User: The target is a thioredoxin domain-containing protein from Nitrospirota.

Target sequence: MPGIVEDVRDENYKEFTDAPASIVAYGLATCEPCKTYDPILEEIAAKFPDVKVGKAKMHIPGRCREIKKSHTFETYPTTHFFANGTLLLTREGVMEPAELAALISDHLIK

Starting antibody Fv, numbered sequentially along each chain: VH: QVQLQQSGADLVRPGASVKLSCTASGFSLSDRAIHWVKQRPEQGLEWIGRIAPYIGSTKYAPKFQDKATLTADTSSNTAYLQLSSLTSEDTAVYYCGRSGSLDSWGQGTTLTVSS VL: DIVMTQSQKLMSTSVGDRVSITCKASQIIYSILAWYQQKPGQSPKPLIYLASSRFTGVPDRFTGSGSGTDFTLTINNVQSDDLADYFCLQAYQFPVTFGAGTKLELK

Predicted starting complex, target first:
């Protein structure tokens, strides 16, 4: 339950990002770096159970329509960091586990 | 290659203030935060705080909230630790470290507060 | 504040031995723990992050284990170069806090 990478889409985006601490990774099916990022996200979710970790599959028709209206990305993967519904930080590209963990500890831990 | 170069040793009188510097190379303060740590032989390591210039955020340990001020100049890629109202208890080695579980440490700055 | 306890202040060992250094957190920190090596007059050298992941360049004879509150740094086949102080750090909750250290020395 805690410690998994959740599927983020229009129906749950607001509730997900309104959590005290959450990250959302945005990806596409054709994005090779996104495949590299998936196991890193899984490790981080398992090691930070107090932080909601989600992935938005931007390539699936109709799934992220409202999300796409709010956000335009030139690079995939892109990661958003939220605290209580506020977007704190955006990072482009694959982050290694140490860097992703550092950003969570620096900004999302109370 | 990632490096953190700290300012040289300093000898100061009680009641003065001092500003220690930490210049980063191999990464930008626009991307990663800098942490500051105090080390005394008998007291071990104490976290002072961290500064994240890219979002304008600082955090302090409660013990250092009225002692330390963290600032940064992203154009020179340099972080600063200012210590005020110095006493003998401030005599220590001060380290800066990069976020990422402190994956890179500066060489340390020895501060001696002596009357 | 989260208190990090290293109950072993000093450990004596011989080259080639296996040594285990422990660190206990006063509350659950999950896996948000790191290990460092420090020699006299030097800055700390990073060994392990997230309880069990080695930093780049760290020999595989250094392994980290544990989660929750109880953590272990294990050094297999101790070398003379491994004689140093070892301390843990938690970054789960501010303020970041450190263990007091364990000194590893030769018998």
């Amino acid at each position: 339950m805690p410690g998994i990478v959740e599927d983020v889409r229009d129906e749950n985006y607001k509730e997900f990002t309104d959590a005290p601490a959450s990250i959302v990774a945005y990806g596409l099916a054709t994005c090779e770096p996104c495949k590299t990022y998936d196991p890193i996200l899984e490790e981080i979710a398992a090691k930070f159970p107090d932080v909601k970790v989600g992935k938005a599959k931007m390539h699936i028709p109709g799934r992220c329509r409202e999300i796409k209206k709010s956000h335009t990305f030139e690079t995939y993967p892109t990661t958003h960091f939220f605290a209580n519904g506020t977007l704190l930080l955006t990072r482009e590209g694959v982050m290694e586990p140490a860097e992703l963990a550092a950003l969570i500890s620096d900004h999302l831990i109370k | 290659q990632v490096q953190l170069q700290q300012s040289g040793a300093d000898l100061v009188r009680p009641g003065a203030s001092v500003k220690l510097s930490c210049t980063a190379s191999g990464f930008s303060l626009s991307d990663r935060a800098i942490h500051w740590v105090k080390q005394r032989p008998e007291q071990g390591l104490e976290w002072i705080g961290r500064i994240a210039p890219y979002i304008g955020s600082t955090k302090y340990a409660p013990k250092f909230q009225d002692k330390a001020t963290l600032t940064a100049d992203t154009s020179s890629n340099t972080a600063y630790l200012q210590l005020s109202s110095l006493t003998s208890e401030d005599t220590a080695v001060y380290y800066c470290g990069r976020s990422g579980s402190l994956d890179s440490w500066g060489q340390g700055t020895t501060l001696t507060v002596s009357s | 504040d989260i208190v990090m306890t290293q109950s072993q202040k000093l450990m004596s060992t011989s080259v080639g031995d296996r040594v285990s250094i422990t660190c206990k957190a006063s509350q659950i920190i999950y896996s948000i723990l790191a290990w460092y090596q420090q020699k006299p007059g030097q800055s700390p050298k990073p060994l392990i992050y997230l309880a069990s992941s080695r930093f780049t360049g760290v020999p595989d004879r250094f392994t980290g284990s544990g989660s929750g509150t109880d953590f272990t740094l294990t050094i297999n086949n101790v070398q003379s170069d491994d004689l140093a102080d070892y301390f843990c750090l938690q970054a789960y909750q501010f303020p970041v806090t450190f263990g007091a250290g364990t000194k590893l020395e030769l018998k």

Advisor: All the complexes here are computed models, and the binding outcomes are predictions drawn from them, not measurements.

User: Light-chain Ile32 rests against target Phe48. What does Ile32 to Leu do?

Advisor: The design ranks worse than the start. Leucine still touches Phe48, so the contacts don't explain the drop, though its different branching may fit less comfortably.

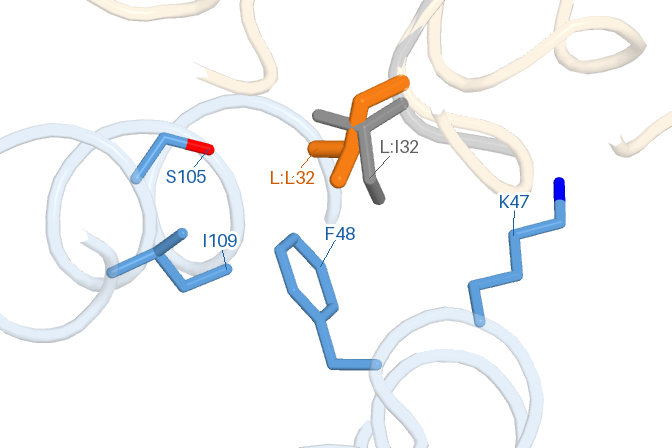
Light-chain Ile32 to Leu, with the old side chain gray, the new one orange, and target Lys47, Phe48, Ser105 and Ile109 blue. In every panel, a dashed line is a polar contact in that particular model; only those that persist from model to model count as bonds in the text.

User: Light-chain Ser52 only grazes target Lys47. How about Ser52 to Tyr?

Advisor: It ranks far worse than the start, and the antibody cannot be placed reliably on the target. A large ring may be hard to accommodate here.

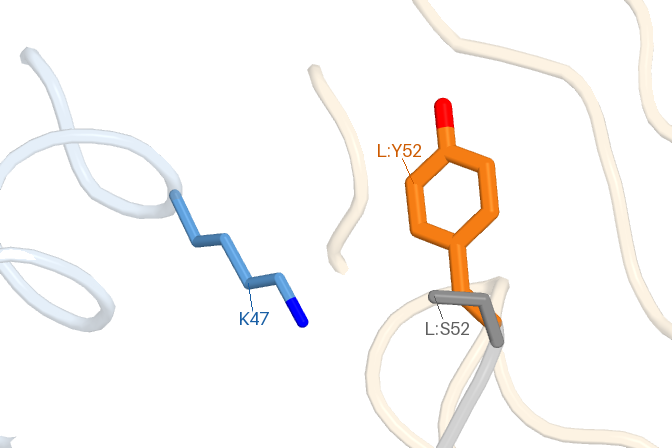
Light-chain Ser52 to Tyr beside target Lys47.

User: Light-chain Tyr49, in the framework, lies against target Pro97 and Ala98. What happens with Tyr49 to Arg?

Advisor: This design ranks far worse, with no dependable model of the complex. A flexible, charged side chain is probably a poor partner for these two nonpolar helix residues.

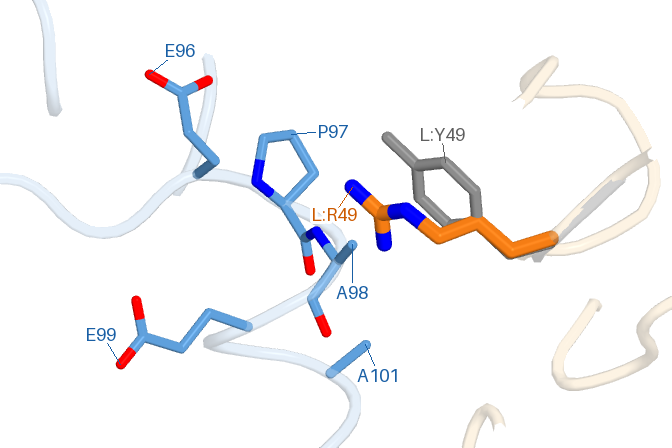
Light-chain Tyr49 to Arg, overlaid on the earlier pose, near target Glu96, Pro97, Ala98 and Glu99.

User: And light-chain Tyr49 to His, at the same patch?

Advisor: Again the design ranks far worse than the start, and its binding position is uncertain. Histidine keeps a ring, but perhaps one too small and polar to cover the patch.

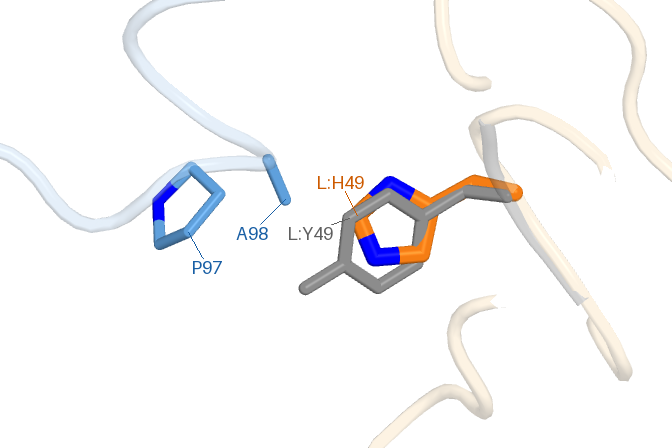
Light-chain Tyr49 to His, overlaid on the earlier pose, with target Pro97 and Ala98.

User: Heavy-chain Ile55, in CDR-H2, touches target His107. What about Ile55 to Tyr?

Advisor: That ranks far worse. No trustworthy pose emerges, so crowding by the larger side chain is only a guess.

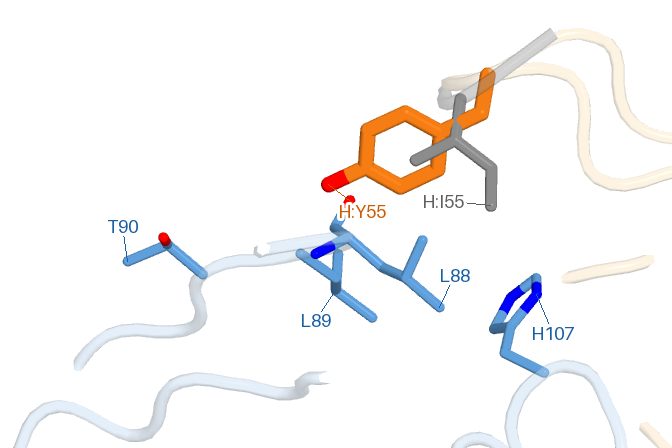
Heavy-chain Ile55 to Tyr, overlaid on the earlier pose, near target Leu88, Leu89, Thr90 and His107.

User: Back at target Pro97 and Ala98, how does light-chain Tyr49 to Leu fare?

Advisor: It ranks far worse than the start, also without a reliable pose. Since arginine, histidine and leucine all fall short, the site seems to need tyrosine's broad ring, its hydroxyl, or both.

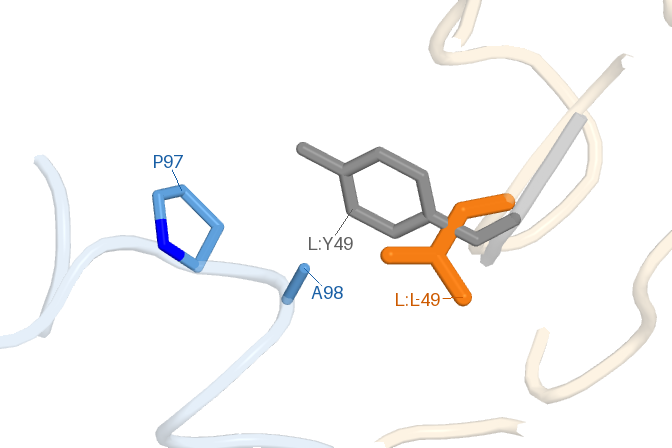
Light-chain Tyr49 to Leu, overlaid on the earlier pose, with target Pro97 and Ala98.

User: Heavy-chain Asp31, in CDR-H1, hydrogen-bonds through its backbone to target Arg91. What comes of Asp31 to Lys?

Advisor: The design ranks far better and becomes the running best, so Lys31 is carried forward. The backbone bond is unchanged, and no new contact at this position explains the gain. Despite the neighboring Arg91, a positive charge may suit a target face that carries Glu99 and Asp106.

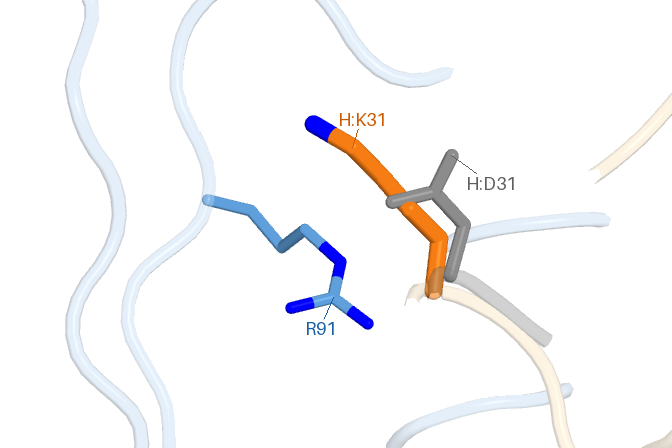
Heavy-chain Asp31 to Lys beside target Arg91.

User: On that background, what does light-chain Ile32 to Leu do at target Phe48?

Advisor: It ranks worse than the running best. Leucine keeps the Phe48 contact, while light-chain Ser53 gains a hydrogen bond to target Lys47, and light-chain Tyr92 and Gln93 meet target Ile109 and Lys110, respectively. Those additions apparently cannot offset a poorer local fit.

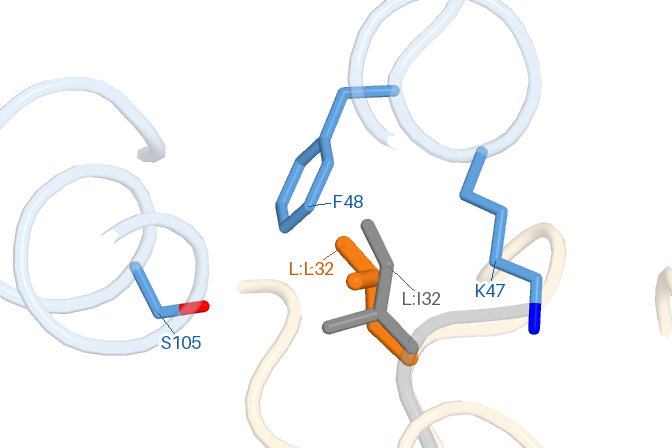
Light-chain Ile32 to Leu with target Lys47, Phe48 and Ser105.

User: Heavy-chain Arg32 leans on target Glu99. What about Arg32 to Gly?

Advisor: The result ranks far worse. Glycine makes no lasting target contact, although light-chain Ser53 picks up a hydrogen bond to target Lys47. The mutation probably costs both packing and charge attraction, and it may loosen the loop.

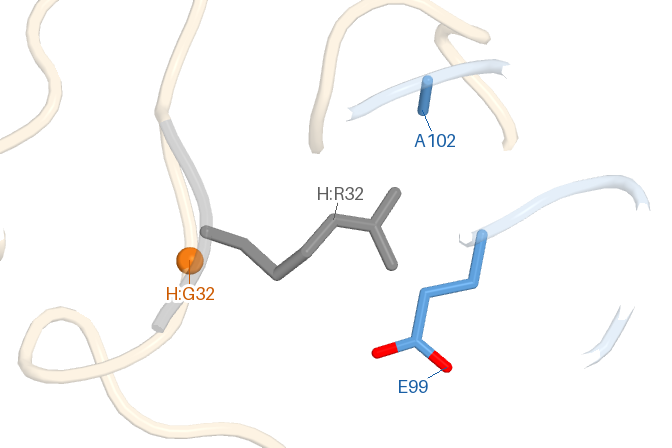
Heavy-chain Arg32 to Gly near target Glu99 and Ala102.

User: Heavy-chain Tyr54 sits against target Leu89 and His107 and hydrogen-bonds to the histidine. How does Tyr54 to Ile do?

Advisor: It ranks far worse. Isoleucine touches both residues but cannot make the hydrogen bond, a likely reason for the drop. Heavy-chain Ala33 and Ile55 gain contacts with target Asp106 and Leu88, but heavy-chain Arg32 leaves target Glu99 and light-chain Phe94 leaves Asp106.

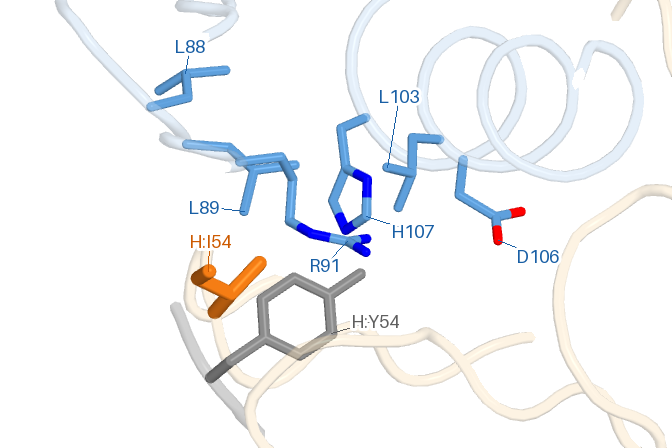
Heavy-chain Tyr54 to Ile among target Leu88, Leu89, Asp106 and His107.

User: Light-chain Ser53 hydrogen-bonds to target Glu43. What follows from Ser53 to Leu?

Advisor: This one ranks worse. Leucine merely rests against Glu43, and giving a carboxylate a greasy neighbor in place of a hydroxyl is probably unfavorable. Elsewhere, light-chain Tyr49 gains a hydrogen bond to the backbone of target Ala98, while heavy-chain Arg50 loses its packing against target Asp106.

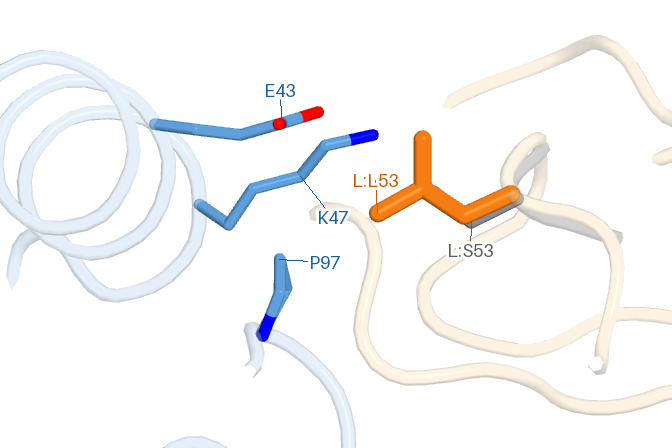
Light-chain Ser53 to Leu with target Glu43, Lys47 and Pro97.

User: Heavy-chain Ser30 hardly reaches target Arg91. And Ser30 to Gln?

Advisor: The ranking is about the same, and the running best keeps serine. Glutamine also just brushes Arg91, suggesting that this position lies at the rim of the interface.

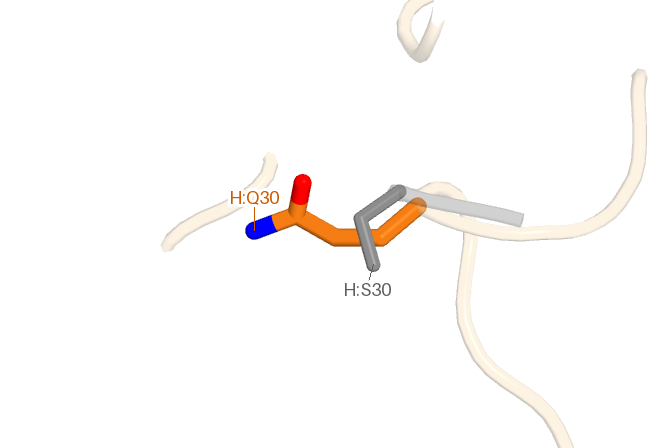
Heavy-chain Ser30 to Gln, with no target residue close enough to draw.

User: Returning to target Leu89 and His107, what about heavy-chain Tyr54 to Asn?

Advisor: It ranks worse than the running best. Asparagine keeps both contacts and the His107 hydrogen bond, which may be why it costs less than isoleucine. Without the ring, though, the interface seems to shift: heavy-chain Arg32 leaves target Glu99, and target Asp106 trades packing against heavy-chain Arg50 and light-chain Phe94 for a contact with heavy-chain Ala33.

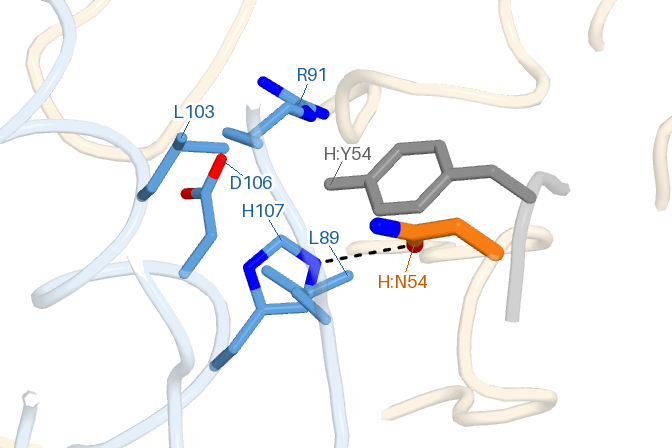
Heavy-chain Tyr54 to Asn among target Leu89, Arg91, Asp106 and His107.

User: What does light-chain Ile32 to Val do against target Phe48?

Advisor: The design ranks about level with the running best, which retains isoleucine. Valine still meets Phe48, and light-chain Tyr92 adds a contact with target Ile109. Valine and isoleucine both branch at the beta carbon, unlike leucine, so that shape may be what matters.

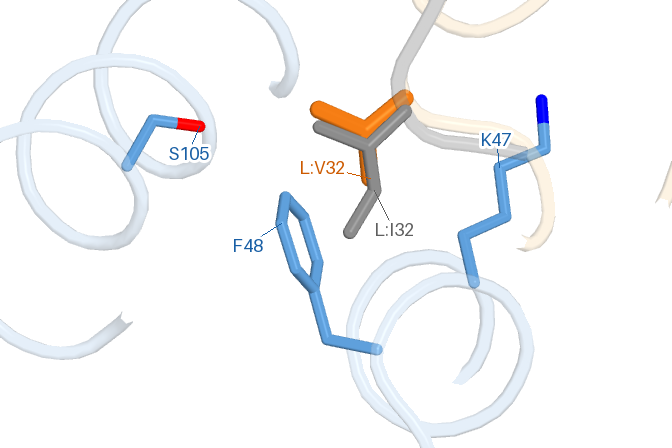
Light-chain Ile32 to Val with target Lys47, Phe48 and Ser105.

User: Light-chain Tyr92, in CDR-L3, hydrogen-bonds to target Asp50. How about Tyr92 to Trp?

Advisor: That design ranks worse. Tryptophan lies against target Asp50 and Ile109 without the hydrogen bond, so the hydroxyl appears to be worth more than extra ring surface.

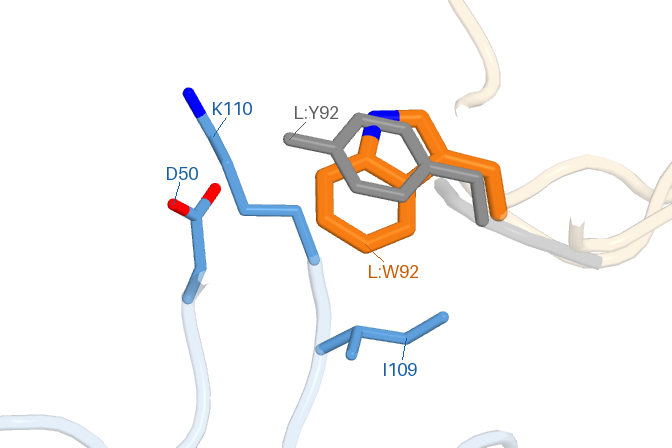
Light-chain Tyr92 to Trp near target Asp50, Ile109 and Lys110.

User: Heavy-chain Lys31 has that backbone bond to target Arg91. What happens with Lys31 to Tyr?

Advisor: It ranks far worse. Tyrosine presses against Arg91, but the backbone bond disappears. Heavy-chain Arg32 also loses target Glu99, and heavy-chain Arg50 and light-chain Phe94 stop packing against target Asp106. The ring may displace the loop as well as removing a useful charge.

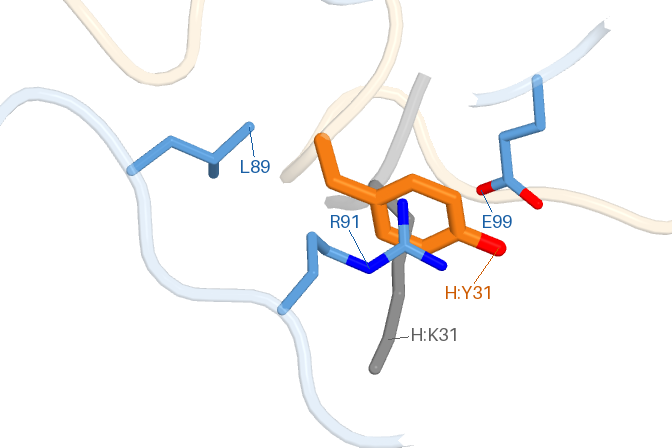
Heavy-chain Lys31 to Tyr with target Leu89, Arg91 and Glu99.

User: Heavy-chain Ala33 makes only glancing contact with target Asp106. What about Ala33 to Leu?

Advisor: The design ranks far worse. Leucine now sits against Asp106, while heavy-chain Arg50 loses its packing there. Nonpolar bulk probably intrudes on the aspartate's polar surroundings.

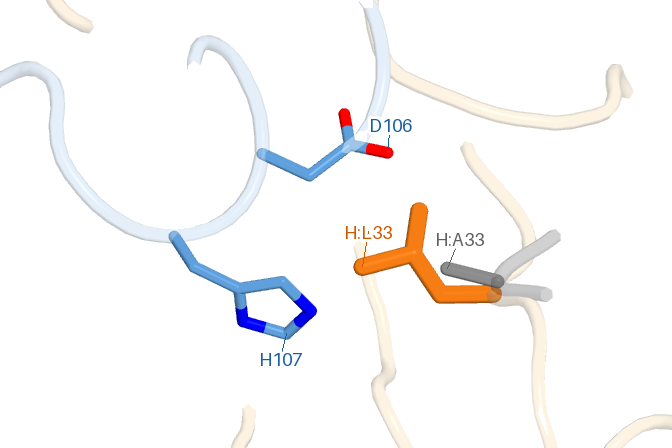
Heavy-chain Ala33 to Leu beside target Asp106 and His107.

User: Heavy-chain Ser101, in CDR-H3, has no consistent contact with the target. How does Ser101 to Phe fare?

Advisor: It ranks far better and becomes the running best. The ring nestles against target Phe48, Ala101, Ala102 and Ser105, and light-chain Gln93 gains a contact with target Lys110. Phenylalanine likely fills a mostly nonpolar hollow, left by the helix's small side chains, that serine cannot reach.

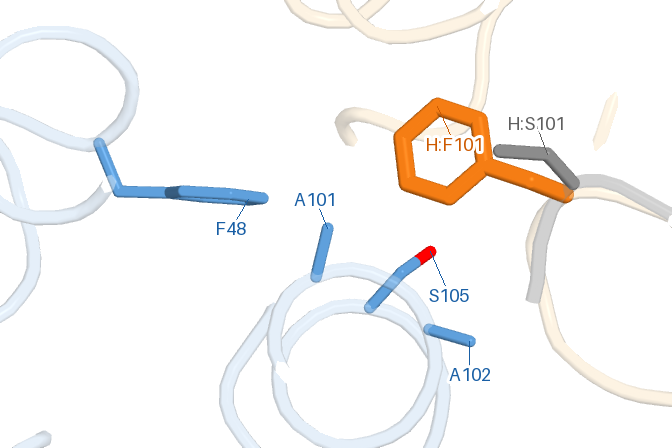
Heavy-chain Ser101 to Phe among target Phe48, Ala101, Ala102 and Ser105.

User: Which design is best overall?

Advisor: The one combining heavy-chain Asp31 to Lys and Ser101 to Phe. It ranks far better than the start, and its interface is predicted with confidence.

Its sequence: VH: QVQLQQSGADLVRPGASVKLSCTASGFSLSKRAIHWVKQRPEQGLEWIGRIAPYIGSTKYAPKFQDKATLTADTSSNTAYLQLSSLTSEDTAVYYCGRSGFLDSWGQGTTLTVSS VL: DIVMTQSQKLMSTSVGDRVSITCKASQIIYSILAWYQQKPGQSPKPLIYLASSRFTGVPDRFTGSGSGTDFTLTINNVQSDDLADYFCLQAYQFPVTFGAGTKLELK

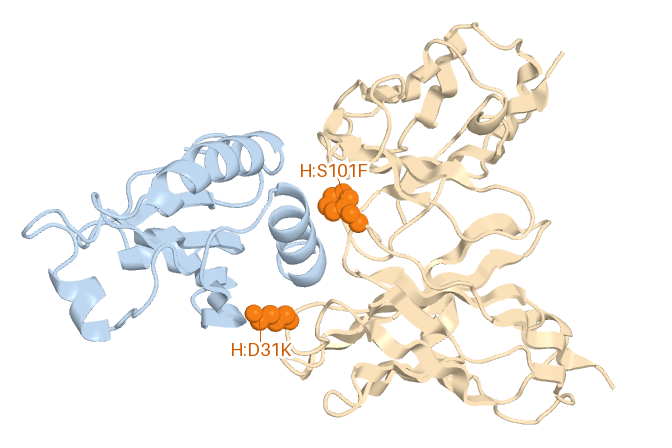
The whole final complex, with the target pale blue, the binder pale orange, and heavy-chain Lys31 and Phe101 as orange spheres.

User: What does this target want from a binder?

Advisor: On the heavy chain, the predictions favor phenylalanine at 101 for the patch around target Phe48 and Ala102, and positive side chains at 31 and 32, toward target Glu99. They favor Tyr54, which both packs and hydrogen-bonds at target His107, with Ile55 alongside. Heavy-chain His35 and Arg50 hydrogen-bond to target Asp106 in the model, though no mutation tests them, and nearby position 33 is best left small.

On the light chain, they favor Tyr49 over target Pro97 and Ala98, a beta-branched residue at 32 against target Phe48, and hydroxyls at 53 and 92 for target Glu43 and Asp50.

The predictions argue against trading those hydrogen bonds for nonpolar contact, and against tyrosine at heavy-chain 31 or 55 or light-chain 52. They favor added nonpolar bulk where it meets an unoccupied, largely nonpolar surface and leaves the existing polar contacts intact.